# Minibinder design against a DUF6795 domain-containing protein

The target is a DUF6795 domain-containing protein from Cellvibrionales.

Target sequence: MSIAELGRSSVFSAVEVVLTRGGEPVVGAEVTRVSEWQKQQTEKAVTDSEGKFSFPALFENSLAGVLPFTEFVASQQILVQVGVESFEIWVNGKRSPKNNSELGGVPIKLSCELNEDVRLVENFGSLLVTNCRW

Starting binder sequence: SDGLFDDAEELFEEMFPGAPDAIKKLFRYAVKRAREDFREEFGDDDDRASQFRFFERYTRRRFSKYLSREDFERFIRELQ

Structure prediction before any mutation:
């Protein structure tokens, strides 16, 4: 039984990312995760020597007066800053409160190449714009 | 010509200024892809009615889930 099934909603599931540019690890880049269901939350990370970063799963309880049968939409963004350049590697409207629903129930483990253009991914029941692969 | 598609971007910002930033970005990307797919299928057809029929079908399938039914239908009505 997931945390979401115990009365909490998954706003942005845990992510693990390997970030590359031209096939090389992007080291020391500032990464910002922005999430919003009932309130906006911002988290920061820095890529390590292998170009890796991660964020833990983010959950929220329903606010008083929010009915459980209203449609769930949680907005999600992951932004990478390399010097003066900014990249949006993940923009999504999460449509299910279930943990890991973003990619159909599997953990979010991504390889993201900054030189790739973003594409539209819609086969998981939401509208996801990303240049990442899994 | 991209007149209908430009109008859609402008109208969305006017009607829904309080939408979350990610939702606004998703809408702009949806319009960009609709414009590209329309041009691929119909070339430089600048007939507004043709653009609108394509755009409405495209966004209803892909984006309508991010607005209430009432808001989406109002947006489509105002765009037409």

All structures and outcomes here are computed predictions, plausible but not verified by experiment.

## Helix 2 and neighbouring helix 1

The first candidate changes the binder's lysine 25 to asparagine, and it scores far below the starting design. Lys25, on helix 2, forms a salt bridge with the target's Glu88 and a hydrogen bond to its Gln77. Asparagine makes no lasting contact, probably because it is shorter and uncharged. The starting design remains the running best.

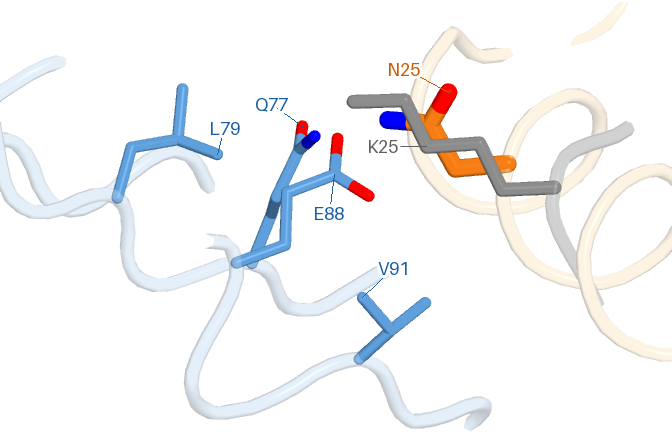
Lysine 25 to asparagine near target Gln77 and Glu88, with the old side chain gray, the new one orange and target residues blue. In every panel, a dashed line is a polar contact in that particular model; the text goes by what most predictions agree on, which may be fewer bonds.

Swapping tyrosine 29 to alanine improves predicted binding, and this candidate becomes the running best. Tyr29 lies against the target's Val118, Arg119, Leu120 and Val129 and hydrogen-bonds to the Val118 backbone, whereas alanine only grazes Leu120 and Val129. Elsewhere, binder Arg33 settles against target Leu120, and binder Asp21 replaces Lys25 as the hydrogen-bond partner of Gln77. Removing the ring may let helix 2 seat more comfortably.

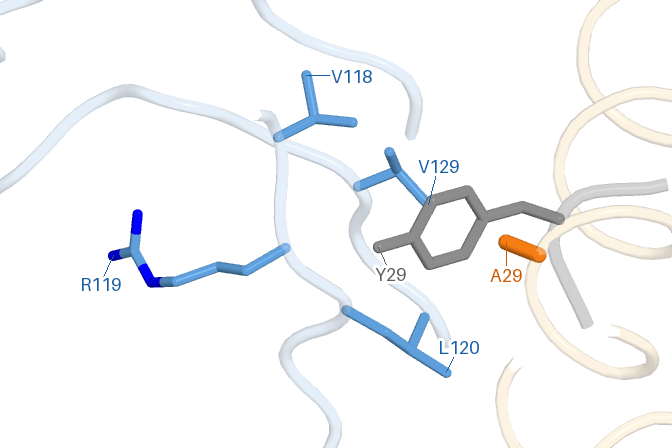
Tyrosine 29 to alanine, with target Val118, Arg119, Leu120 and Val129.

Changing glutamate 9 to valine leaves predicted binding essentially unchanged. Neither side chain at this helix 1 position keeps any contact with the target, and the swap is not carried forward.

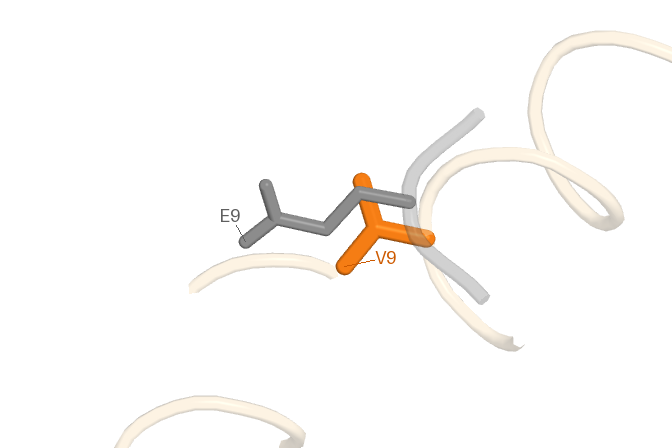
Glutamate 9 to valine, with no target residue near enough to draw.

With arginine 33 changed to isoleucine, the candidate ranks lower than the running best. Arg33 rests on the target's Leu120, hydrogen-bonds to its backbone and forms a salt bridge with target Glu122. Isoleucine retains only the packing, although binder Arg61 now pairs with Glu122. A branched, nonpolar side chain seems a poorer match for this partly acidic site.

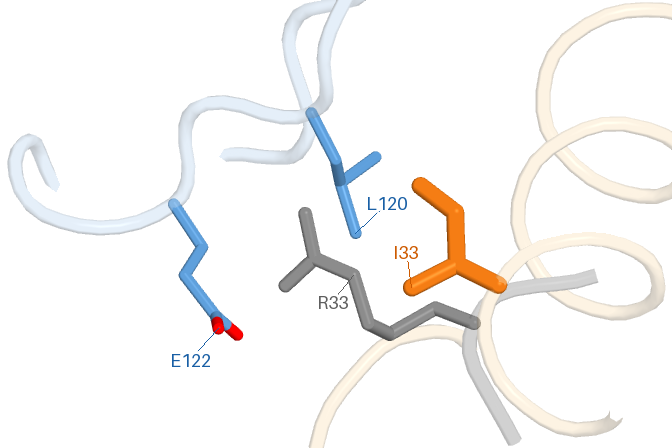
Arginine 33 to isoleucine, with target Leu120 and Glu122.

## Helix 3 at the target's Gly93 and Leu127

The modelled interaction gets much weaker on changing tyrosine 66 to aspartate. This helix 3 tyrosine packs against the target's Val73, Gly93, Arg95 and Leu127 and hydrogen-bonds to the backbones of Gly93 and Leu127. Aspartate trades all of this for a salt bridge with Arg95, which apparently cannot replace a large ring that also reaches the backbone.

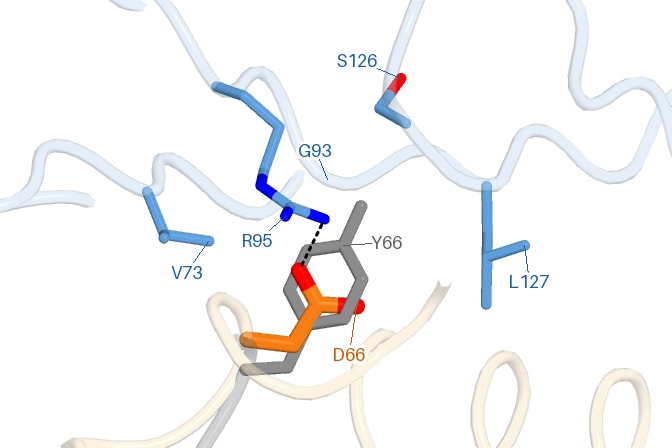
Tyrosine 66 to aspartate, with target Val73, Gly93, Arg95 and Leu127.

Tyrosine 66 to serine also scores far below the running best. Serine keeps a hydroxyl group but merely brushes the target's Val73, and new contacts from binder Pro20 and Arg69 do not compensate. Since a neutral replacement fares badly too, the missing bulk and reach are a likelier explanation than aspartate's charge.

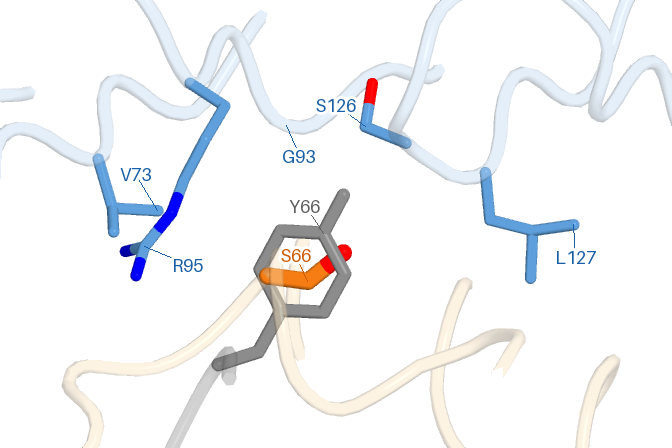
Tyrosine 66 to serine, with target Val73, Gly93, Arg95 and Leu127.

## The nonpolar patch at the target's Val91

Swapping leucine 26 to valine is predicted to weaken binding. From helix 2, Leu26 nestles against the target's Val91, Asn92 and Leu127. Valine still meets Val91 and Leu127 but loses Asn92, suggesting that it has suitable chemistry and too little length.

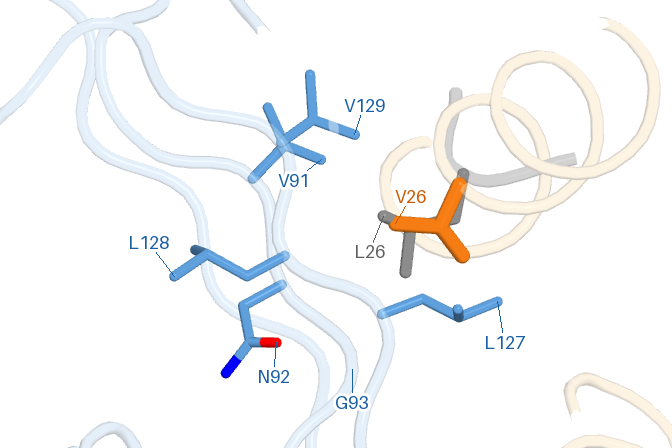
Leucine 26 to valine, with target Val91, Asn92 and Leu127.

For leucine 26 to phenylalanine, predicted binding is sharply reduced. The binder can no longer be placed reliably on the target, so there are no new contacts to interpret. The rigid ring may be too large for the space that leucine fills.

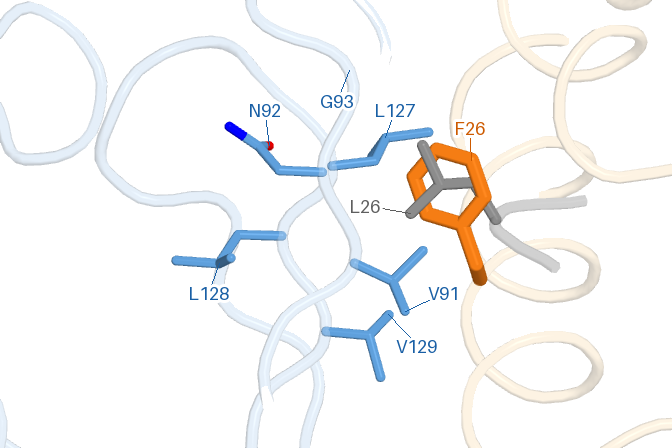
Leucine 26 to phenylalanine, with target Val91, Asn92 and Leu127.

## Central and peripheral positions

The candidate that changes lysine 65 to glycine ranks higher and becomes the running best, retaining Ala29. Lys65, on helix 3, lies against the target's Arg95, placing like charges together. Glycine makes only glancing contact with target Glu71, Val73 and Arg95. Relief of repulsion or crowding could explain the gain, though this swap cannot distinguish between them.

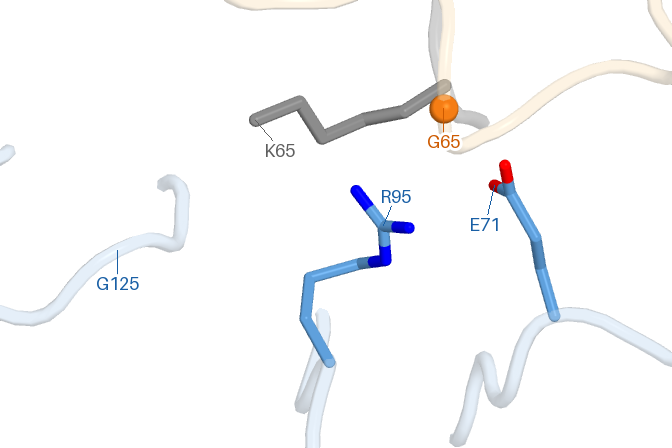
Lysine 65 to glycine, with target Glu71, Arg95 and Gly125.

Changing leucine 26 to serine is predicted to weaken binding greatly. In the running best, Leu26 touches the target's Val91, Asn92, Leu127 and Val129; with serine, the binder's placement becomes uncertain. A small polar group probably leaves this patch poorly covered. Together with valine and phenylalanine, this points to a need for both nonpolar character and a close fit.

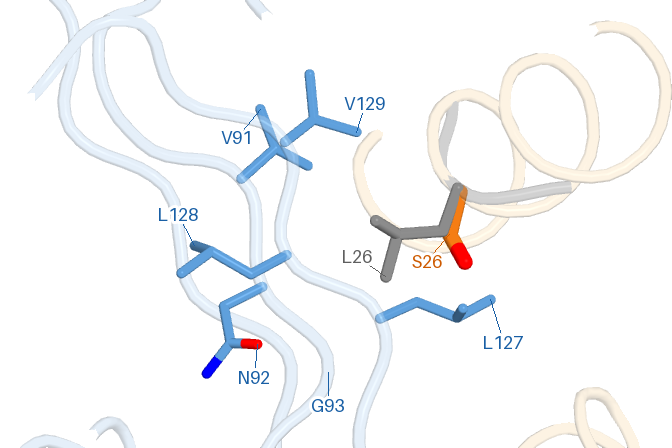
Leucine 26 to serine, overlaid on the earlier design's pose, with target Val91, Asn92, Leu127 and Val129.

Glutamate 78 to arginine ranks about level with the running best and is not kept. Neither residue at this helix 4 position engages the target steadily, which may be why reversing the charge matters so little.

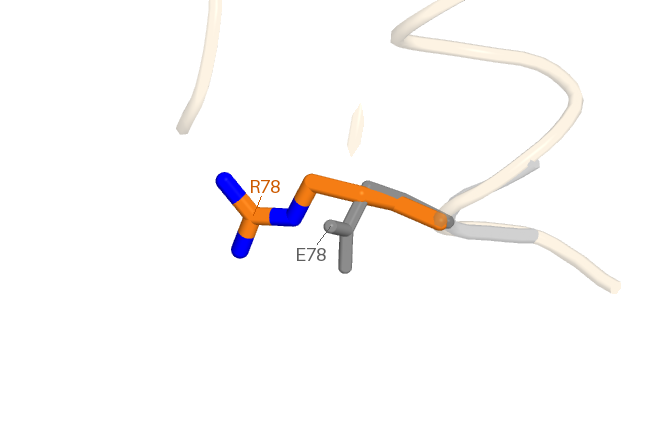
Glutamate 78 to arginine, with no target residue within drawing range.

Tyrosine 66 to aspartate, now tested alongside Gly65, again scores far below the running best. The ring's packing and backbone hydrogen bonds give way to a salt bridge with target Arg95, and binder Arg33 loses its hydrogen bond to target Leu120. New contacts from binder Pro20, Arg62 and Arg69 do not offset the loss. The preference for tyrosine thus holds with either neighbour at position 65.

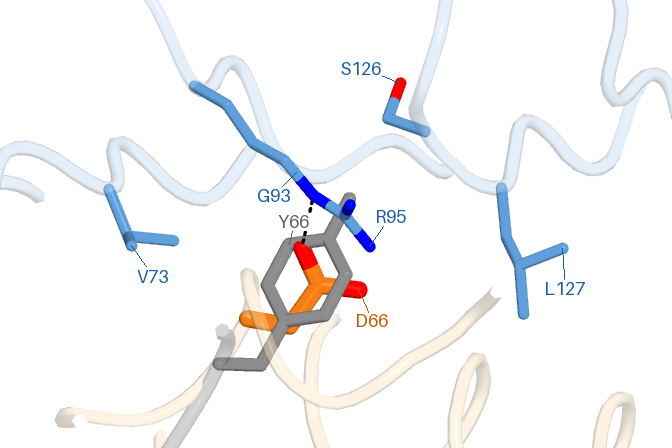
Tyrosine 66 to aspartate, shown beside target Val73, Gly93, Arg95 and Leu127.

Swapping glycine 18 to aspartate has no clear effect on predicted binding. This binder loop position has no persistent target contact before or after the swap, and the running best keeps its glycine.

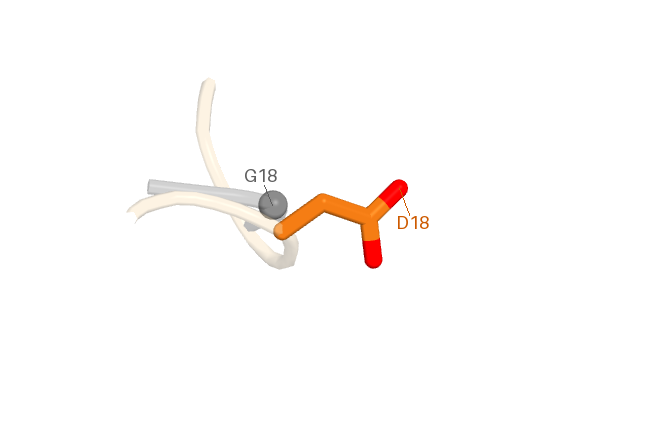
Glycine 18 to aspartate, with no target residue close enough to show.

## Helix 2 between the target's Gln77 and Glu122

With arginine 33 changed to lysine, the modelled interaction is about as strong as before, and the running best stands. Lysine rests on the target's Leu120 but keeps neither the backbone hydrogen bond nor the salt bridge with Glu122, so those bonds appear dispensable. Isoleucine shows the same contact yet ranks lower, a difference the contacts do not explain. Flexibility or a positive charge near Glu122 may be what matters.

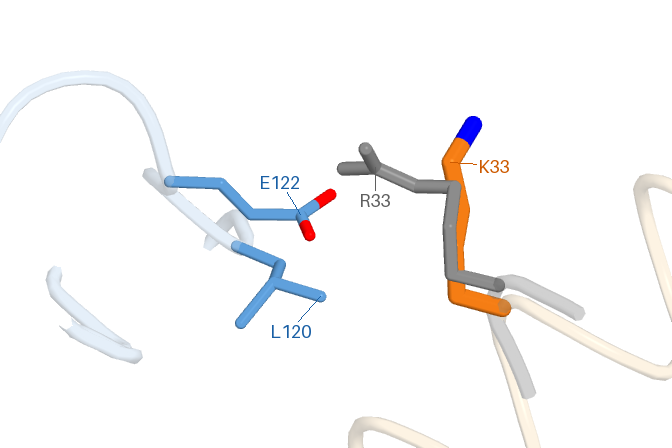
Arginine 33 to lysine, with target Leu120 and Glu122.

Alanine 22 to aspartate ranks far lower than the running best. Ala22 sits against the target's Gln77, and with aspartate no dependable bound arrangement emerges. A larger, charged group may be hard to accommodate so close to the target's strand.

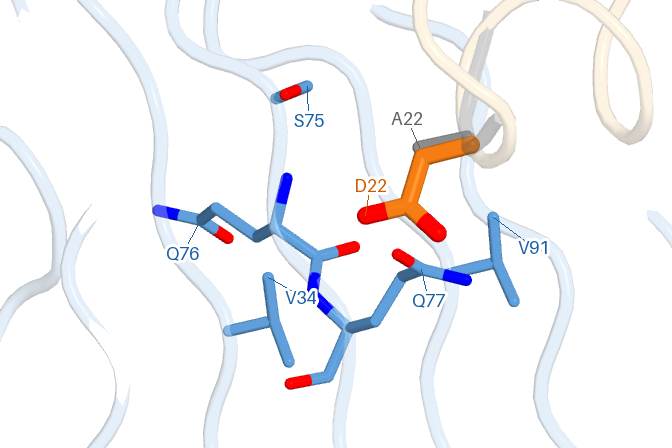
Alanine 22 to aspartate, overlaid on the earlier design's pose, with target Ser75, Gln76 and Gln77.

Changing alanine 30 to leucine is predicted to strengthen binding, and the swap is kept. Ala30 scarcely reaches the target's Leu127, while leucine packs against it. Binder Leu26, a helical turn away, also gains contact with target Leu128. The longer side chain plausibly fills a gap and extends the nonpolar core of the interface.

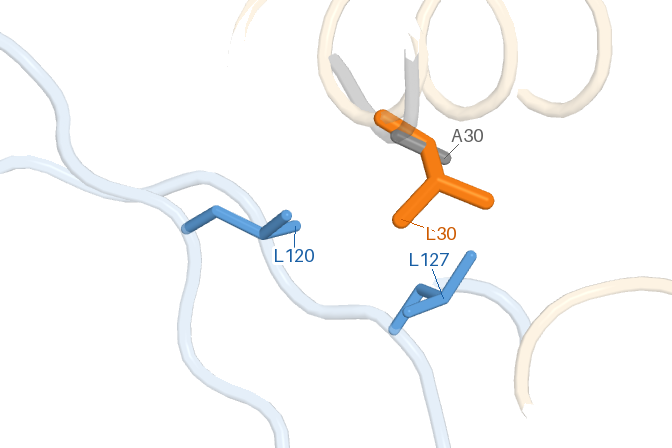
Alanine 30 to leucine, with target Leu120 and Leu127.

## The whole interface

The best design overall combines tyrosine 29 to alanine, lysine 65 to glycine and alanine 30 to leucine. It scores far above the starting design, and its interface is predicted with confidence.

Final binder sequence: SDGLFDDAEELFEEMFPGAPDAIKKLFRALVKRAREDFREEFGDDDDRASQFRFFERYTRRRFSGYLSREDFERFIRELQ

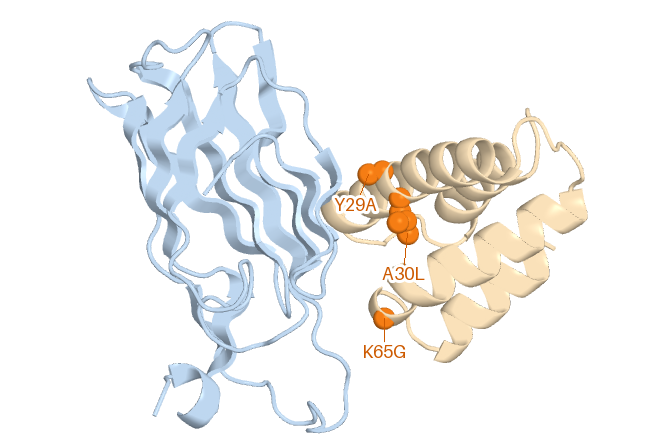
The final complex, with the target pale blue, the binder pale orange and side chains that differ from the start as orange spheres.

The predictions favor a closely fitted nonpolar core around the target's Val91 and Leu127. Binder position 26 prefers leucine to smaller, polar or aromatic replacements, and leucine at position 30 adds packing on Leu127, which binder Phe63 also touches. Position 66 favors tyrosine, which combines broad packing with hydrogen bonds to the target backbone at Gly93 and Leu127.

Around this core, the predictions favor lysine at binder position 25, facing target Glu88, and arginine or lysine at 33, near target Leu120 and Glu122. Small residues suit positions 22, 29 and 65. The choices to avoid are aspartate at 22, asparagine at 25, a bulky tyrosine at 29, isoleucine at 33, lysine at 65 beside target Arg95, and short polar residues at 66. The swaps tested away from the interface, at 9, 18 and 78, make little predicted difference.